Nanobody variants against a Mucilaginibacter response regulator

The target is a response regulator transcription factor from Mucilaginibacter, possibly a single domain of it.

Target sequence: MGKHIVLIEDEADILDSTTLLLEHAGFRVSGFKAFTTLEEIVALQPDCFLLDENLPGISGHIMCILFKSKPPTKDIPVVLISANPAIKQMAAIGEADAYVGKPFEIRELIDVLTRVMV

Starting nanobody, numbered sequentially along the chain: DVQLVESGGGLVQAGGSLRLSCAASGFTISDSYLLWGRQAPGKGREWVSFIYASTGKTAYASSVKGRFTISRDNAKNTLYLQMNNLKPEDTALYYCAKIGDVDWVESSFSWGQGTQVTVSS

A model of the two together, with the target as the first chain:
């Protein structure tokens, strides 16, 4: 029984490749190019959010603030991914559980995801 | 019937300051997620500053951090953006938005019409 990752990444190639690599590692993955409604997110019963920082509309660390402010999602771990060198500061602002820099090795991402979901 | 009306834009020299206001009607800002965004000519829309009005938690785009301050007055139902040390690259149409409580698709945000800020060198 694999943990369920909700992955939000607007770049289709990165979304597809990260999904396949995480599924190969034993995770279930629900991938999206943009944010949706709280109702749809809650229905997925995610074990962790994996959010690109650079998303259309709202950045990932702001969406983390939103998730952490709502009872159905406030206790679900959030991991941010970004090529921005300020990702550590962005993760701190959003109260994200961890962050991973781009480019990343899949082993690094798996280690982070496993650690936050314990 | 959500409405957001921005004011306080204008022409200012580089290094100067402006304070933008966003008057909200049709909802109470005290329980809302609010932001300031901007759009420069020929560029995409970018967020500038964020506030969760209930807690006062804020965030800033890296390009404005330390120079801009978002705030609100819940009693006046008004959002503010204090902009200091303005630079020509801050020239843009500035608008405020209400983020939905449960619908976070960008097209569902309530946007104001904007106020023009022009920074001369």
């Amino acid at each position: 029984m694999g943990k369920h990752i909700v992955l939000i990444e607007d770049e289709a190639d990165i979304l597809d490749s990260t999904t396949l690599l995480l599924e190969h590692a034993g995770f279930r993955v629900s991938g999206f190019k943009a944010f949706t409604t709280l109702e749809e997110i809650v229905a997925l019963q995610p074990d962790c959010f994996l959010l690109d920082e650079n998303l259309p509309g709202i950045s990932g660390h702001i969406m983390c603030i939103l998730f952490k402010s709502k009872p159905p999602t406030k206790d679900i771990p959030v991991v941010l991914i970004s090529a921005n060198p300020a990702i550590k500061q962005m993760a701190a602002i959003g109260e994200a559980d961890a962050y991973v820099g781009k480019p990343f090795e899949i082993r690094e991402l798996i280690d982070v995801l496993t650690r936050v979901m314990v | 019937d959500v409405q957001l009306v921005e004011s306080g834009g204008g022409l200012v020299q580089a290094g100067g300051s402006l304070r933008l206001s966003c008057a909200a009607s049709g909802f109470t800002i005290s329980d809302s997620y609010l932001l300031w965004g901007r759009q420069a000519p020929g560029k995409g829309r970018e967020w500038v500053s964020f506030i969760y009005a209930s807690t006062g938690k804020t965030a800033y785009a890296s390009s404005v951090k330390g120079r801009f301050t978002i705030s609100r007055d819940n009693a006046k139902n008004t959002l503010y953006l204090q902009m200091n040390n303005l630079k020509p690259e801050d020239t843009a149409l500035y608008y405020c938005a209400k983020i939905g409580d449960v619908d976070w698709v960008e097209s569902s945000f309530s946007w104001g019409q904007g106020t023009q800020v022009t920074v001369s060198s």

Every structure and binding outcome here comes from computation, and none has been measured.

What happens when the nanobody's Phe109, in CDR3, is changed to Tyr?

Prediction: Computed binding goes up, and this variant becomes the incumbent, the design on which further substitutions are made. Phe109 has no steady target contact, whereas Tyr, with its added hydroxyl, grazes target Ile58. Meanwhile, binder Trp104 loses contact with target Ile41. These shifts do not clearly explain the gain.

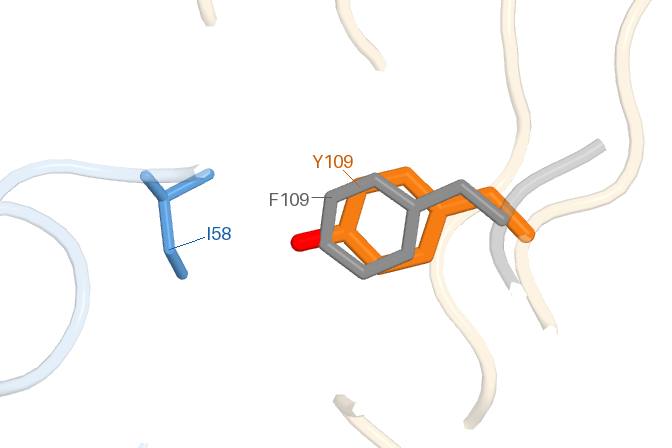
Phe109 to Tyr, with the old side chain gray, the new one orange and target Ile58 blue. Only one of the repeated predictions is pictured each time, with dashes for its possible hydrogen bonds; the text follows the consensus of the predictions, so the two can differ.

How do Ile99 to Thr and Val102 to Ile, both in CDR3, fare together?

Prediction: The variant ranks far lower, so the incumbent stays. Ile99 ordinarily rests on target Ile58, while Val102 touches target Leu38 and shares a backbone hydrogen bond with it. The variant cannot be placed reliably, leaving its contacts unknown. Polar Thr may suit Ile58 poorly, but neither substitution is isolated.

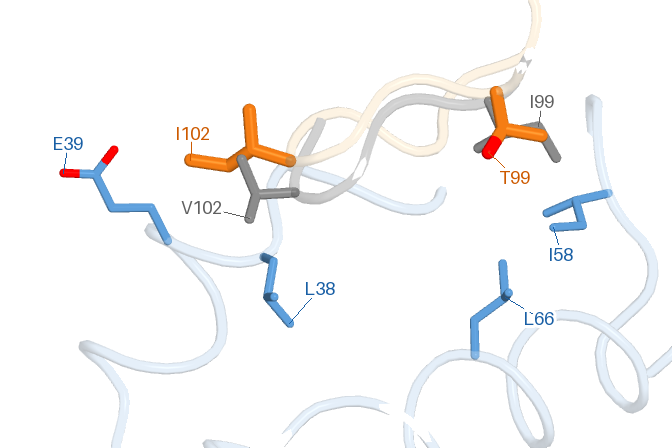
Ile99 to Thr and Val102 to Ile, with target Leu38, Glu39, Ile58 and Leu66.

What does reversing a CDR2 charge, Lys57 to Glu, do?

Prediction: Computed binding goes down sharply. Lys57 lies against target Ile65, hydrogen-bonds to the Ile93 backbone and forms a salt bridge with Glu95. Glu would probably repel that carboxylate, and no convincing bound arrangement emerges.

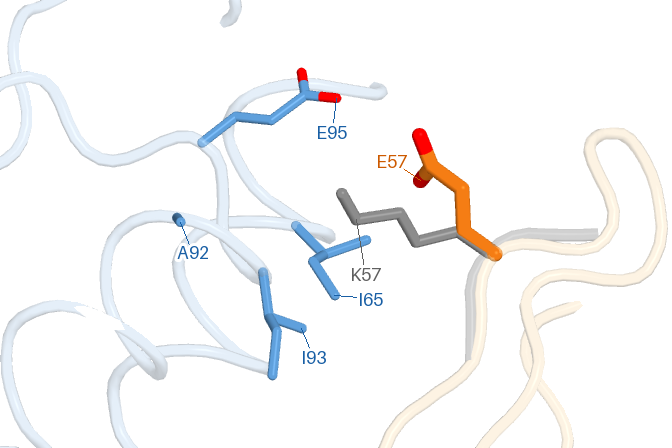
Lys57 to Glu, overlaid on the incumbent's pose, with target Ile65, Ile93 and Glu95.

What follows from Trp104 to Tyr with Glu106 to Arg in CDR3?

Prediction: The predicted effect is strongly negative. Trp104 spans target Phe35, Leu38, Leu66, Phe67 and Lys70, and binder Glu106 meets target Gly57. The new contacts are uncertain. A smaller ring may cover this largely hydrophobic patch poorly, though the charge reversal could also matter.

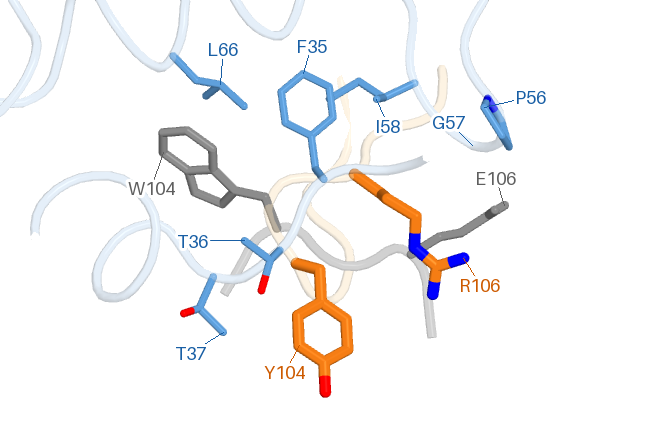
Trp104 to Tyr and Glu106 to Arg, with target residues including Phe35, Gly57 and Leu66.

How does Asp103 to Gln, also in CDR3, compare?

Prediction: This variant is expected to be a much weaker binder, and its position on the target is unresolved. Asp103 only brushes target Thr37, so the contacts do not explain the cost of a longer, neutral side chain.

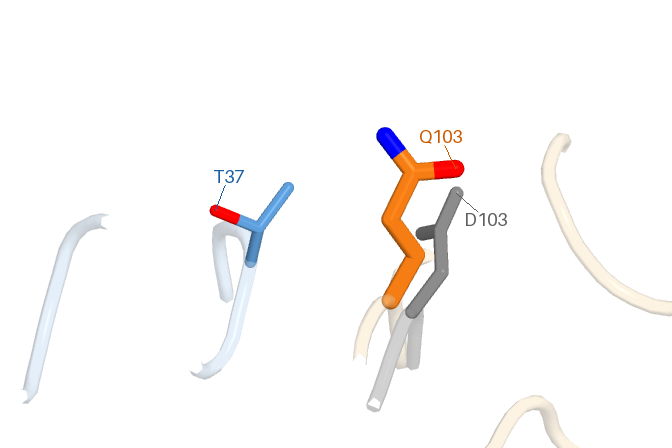
Asp103 to Gln, with target Thr37.

What about Tyr33 to His in CDR1 with Asp101 to Met in CDR3?

Prediction: The pair is computed to be highly unfavorable. Tyr33 sits against target Leu66 and Lys70 and hydrogen-bonds to Ser69, while binder Asp101 makes a backbone hydrogen bond to target Lys70. Either substitution might disturb the fit to this helix end, but the variant's geometry is too uncertain to tell.

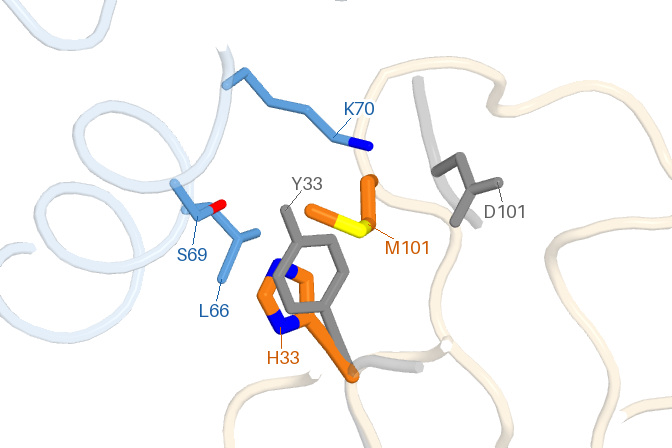
Tyr33 to His and Asp101 to Met, overlaid on the incumbent's pose, with target Leu66, Ser69 and Lys70.

Where does Tyr52 to Leu in CDR2, combined with Tyr109 to Phe in CDR3, rank?

Prediction: It ranks much lower, without a dependable bound structure. Tyr52 normally leans on target Ser69, and Leu lacks its flat ring. Restoring binder Phe109 also undoes the earlier gain, so the loss cannot be assigned to Leu alone.

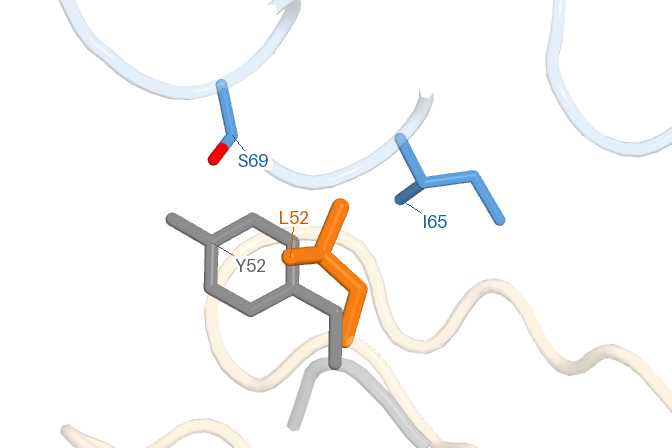
Tyr52 to Leu, with target Ile65 and Ser69.

What is the effect of Lys57 to Met in CDR2?

Prediction: Computed binding goes far down. Met offers a long nonpolar chain for target Ile65 but cannot form the salt bridge with Glu95, and its placement is unclear. Since neutral and acidic replacements both fare badly, Lys's charged amine probably matters.

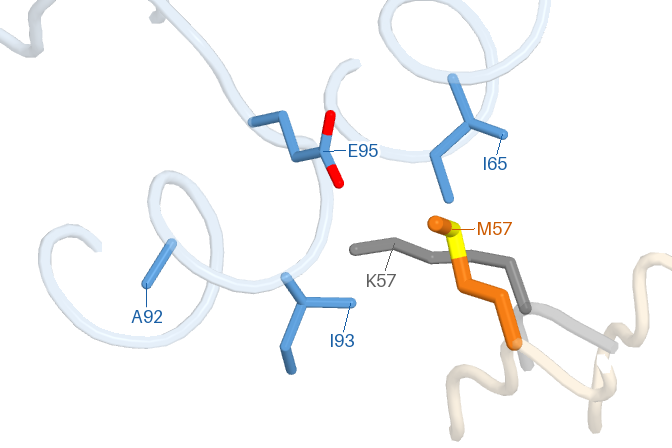
Lys57 to Met, with target Ile65, Ile93 and Glu95.

What comes of Asp101 to Ala in CDR3?

Prediction: A much weaker binder is expected. Asp101 bonds to target Lys70 through its backbone, which Ala retains, yet no reliable complex emerges. That contact does not explain the loss; perhaps the carboxylate shapes the loop or attracts the lysine.

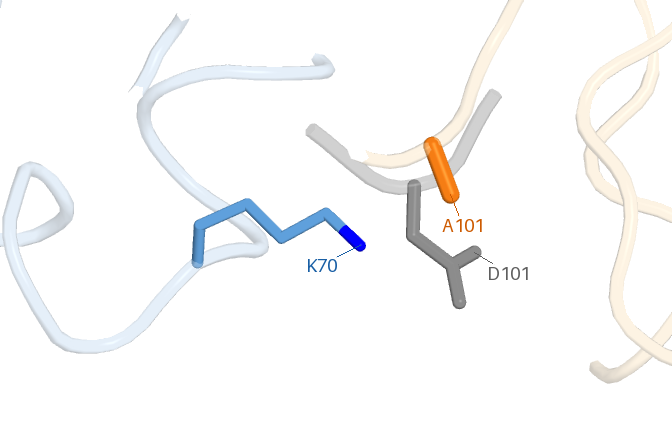
Asp101 to Ala, with target Lys70.

How does Val102 to Trp in CDR3 fare?

Prediction: The predicted effect is positive, and Trp102 joins Tyr109 in the incumbent. It keeps Val's packing and backbone hydrogen bond with target Leu38 and also reaches Lys70. The broad indole plausibly helps by covering that lysine's hydrocarbon stem.

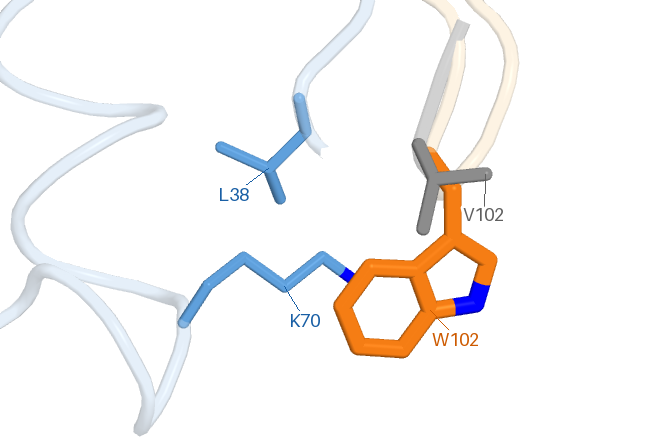
Val102 to Trp, with target Leu38 and Lys70.

What happens with Trp102 to Tyr and Trp104 to Asn in CDR3?

Prediction: The variant ranks far lower, and its contacts cannot be established. Both tryptophans touch target Leu38 and Lys70, with Trp104 also covering target Phe35, Leu66 and Phe67. Small, polar Asn seems ill suited to that surface, though Tyr may contribute to the drop.

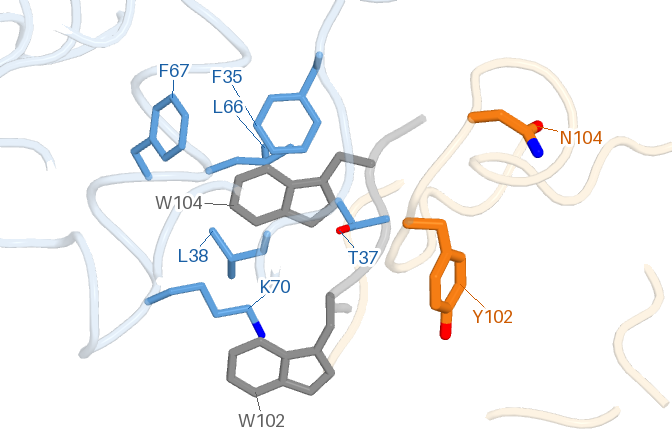
Trp102 to Tyr and Trp104 to Asn, overlaid on the incumbent's pose, with target residues including Leu38, Phe67 and Lys70.

What does Tyr33 to Met do in CDR1?

Prediction: It is computed to be very unfavorable. Tyr33 lies across target Leu66, Ser69 and Lys70 and hydrogen-bonds to Ser69. Flexible Met has neither ring nor hydroxyl, which may be why the model finds no settled fit.

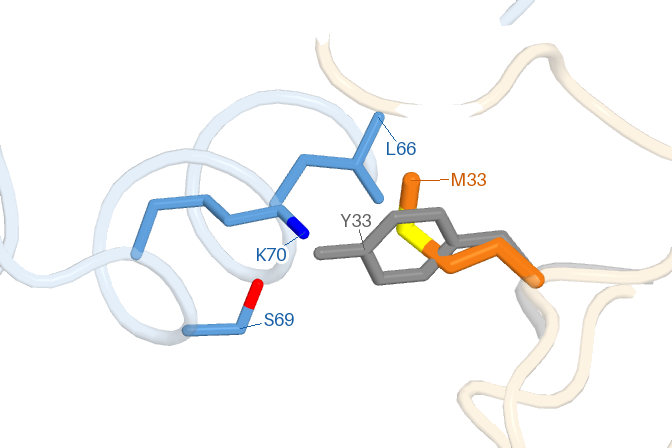
Tyr33 to Met, overlaid on the incumbent's pose, with target Leu66, Ser69 and Lys70.

And Tyr52 to His in CDR2?

Prediction: Computed binding goes down steeply, leaving the new contacts undefined. His is aromatic but smaller and more polar than the Tyr that rests on target Ser69. A need for the larger ring would fit both this result and the Leu variant.

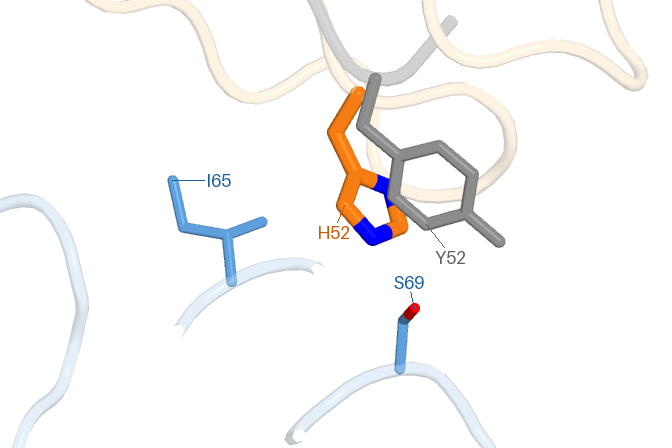
Tyr52 to His, with target Ile65 and Ser69.

How does Glu106 to Leu in CDR3 compare?

Prediction: The predicted effect is large and negative. In this incumbent, Glu106 touches target Gly57 and hydrogen-bonds to its backbone. Leu's side chain cannot make that bond, a likely cost beside a loop's polar backbone, although the variant's arrangement is uncertain.

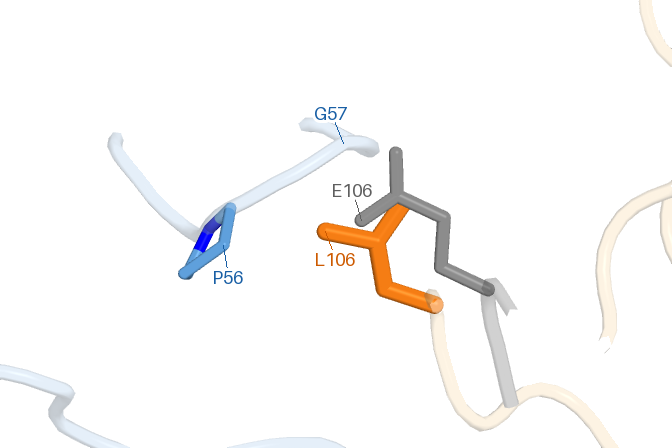
Glu106 to Leu, with target Pro56 and Gly57.

What results from Trp102 to Ser with Val105 to Tyr in CDR3?

Prediction: The variant is expected to be a far weaker binder and has no trustworthy placement. Ser is probably too small to replace Trp against target Leu38 and Lys70. Binder Val105 touches target Thr36, but the effect of Tyr there cannot be separated.

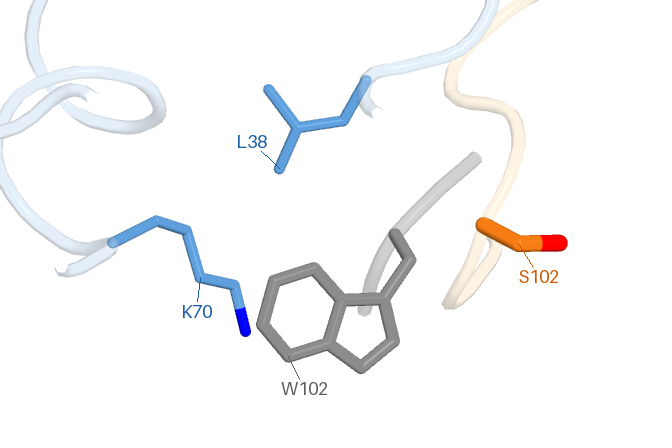
Trp102 to Ser, overlaid on the incumbent's pose, with target Leu38 and Lys70.

Where does Ala59 to Ile in CDR2 with Trp104 to Phe in CDR3 rank?

Prediction: It ranks much lower, with its interface unresolved. Ala59 meets target Ile62, where a branched replacement might crowd the helix. Phe offers less surface than Trp104 to the patch around target Leu66. Either change could be responsible.

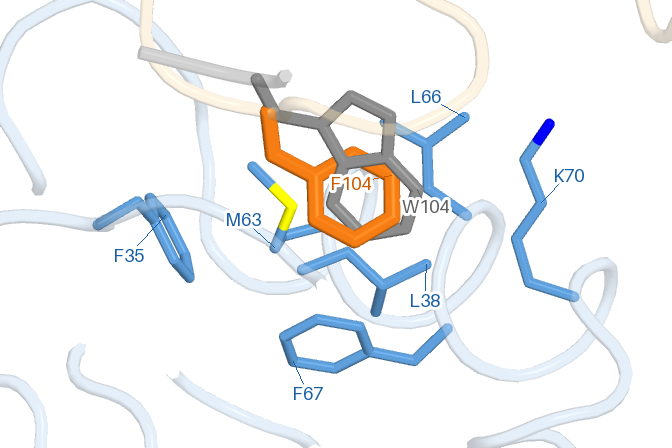
Trp104 to Phe, with target residues including Phe35, Leu38, Leu66 and Phe67.

What about Phe50 to Ile in CDR2 with Val105 to Ile in CDR3?

Prediction: The combination is computed to be strongly unfavorable. Phe50 covers target Ile62, Ile65 and Leu66, a hydrophobic helix face that the shorter Ile may not span. The variant's contacts are unclear, and added bulk beside target Thr36 could also play a part.

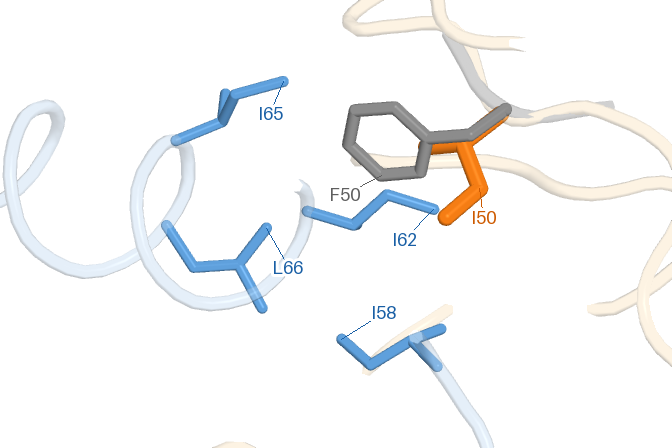
Phe50 to Ile, overlaid on the incumbent's pose, with target Ile58, Ile62, Ile65 and Leu66.

What is the effect of Asp101 to Ser in CDR3?

Prediction: Computed binding goes down a long way, and no clear binding mode remains. Ser, like Ala, could in principle keep the backbone bond to target Lys70. Asp's charge or shape therefore seems to matter beyond simple polarity.

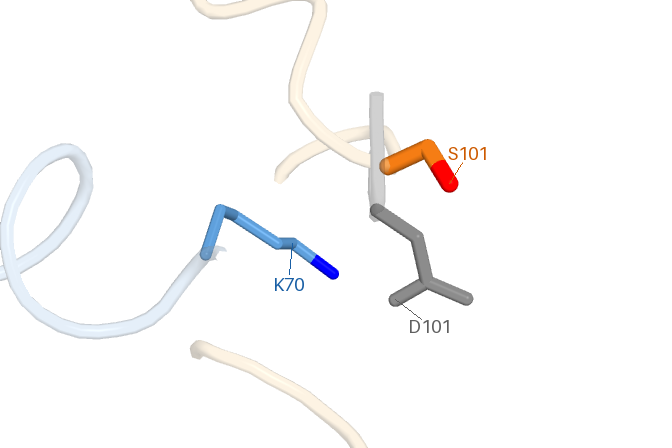
Asp101 to Ser, overlaid on the incumbent's pose, with target Lys70.

How do Ala53 to Val in CDR2 and Val105 to Arg in CDR3 fare together?

Prediction: The variant ranks higher and becomes the incumbent. Binder position 53 has no steady target contact before or after. Val105 touches only target Thr36, whereas the longer Arg lies along Phe35, Thr36 and Thr37. That reach may explain the gain, but neither substitution is tested alone.

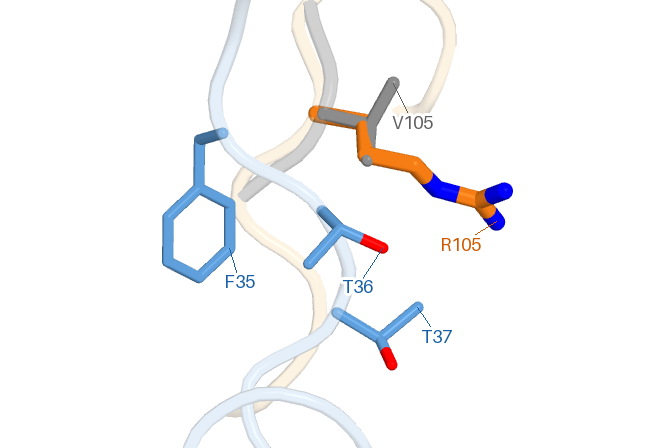
Val105 to Arg, with target Phe35, Thr36 and Thr37.

This incumbent is the best design overall and is expected to be a much stronger binder than the start, with a confidently modelled interface. It carries Ala53 to Val, Val102 to Trp, Val105 to Arg and Phe109 to Tyr.

Final sequence: DVQLVESGGGLVQAGGSLRLSCAASGFTISDSYLLWGRQAPGKGREWVSFIYVSTGKTAYASSVKGRFTISRDNAKNTLYLQMNNLKPEDTALYYCAKIGDWDWRESSYSWGQGTQVTVSS

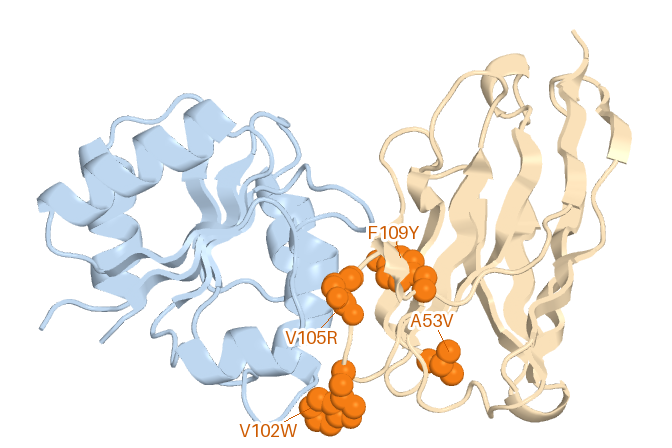
The final complex, with the target pale blue, the binder pale orange and side chains that differ from the start as orange spheres.

Against this target, the predictions favor large aromatic side chains over the hydrophobic surface: Trp104 on the patch around target Leu66 and Phe67, Trp102 on target Leu38 and Lys70, and Tyr33 and Tyr52 around target Ser69. Binder Phe50 and the framework's Trp47 cover target Ile62, though the former is changed only in a pair and the latter never.

They also favor specific polar partners: Lys57 opposite target Glu95, Glu106 at the target's Gly57 backbone, and Asp at binder positions 101 and 103, for reasons the contacts leave open. In the binder, Tyr is preferred to Phe at 109, and Arg105 with Val53 is favored as a pair. The changes to avoid, on these predictions, are shrinking the interface aromatics, neutralizing or reversing Lys57, and removing CDR3's carboxylates.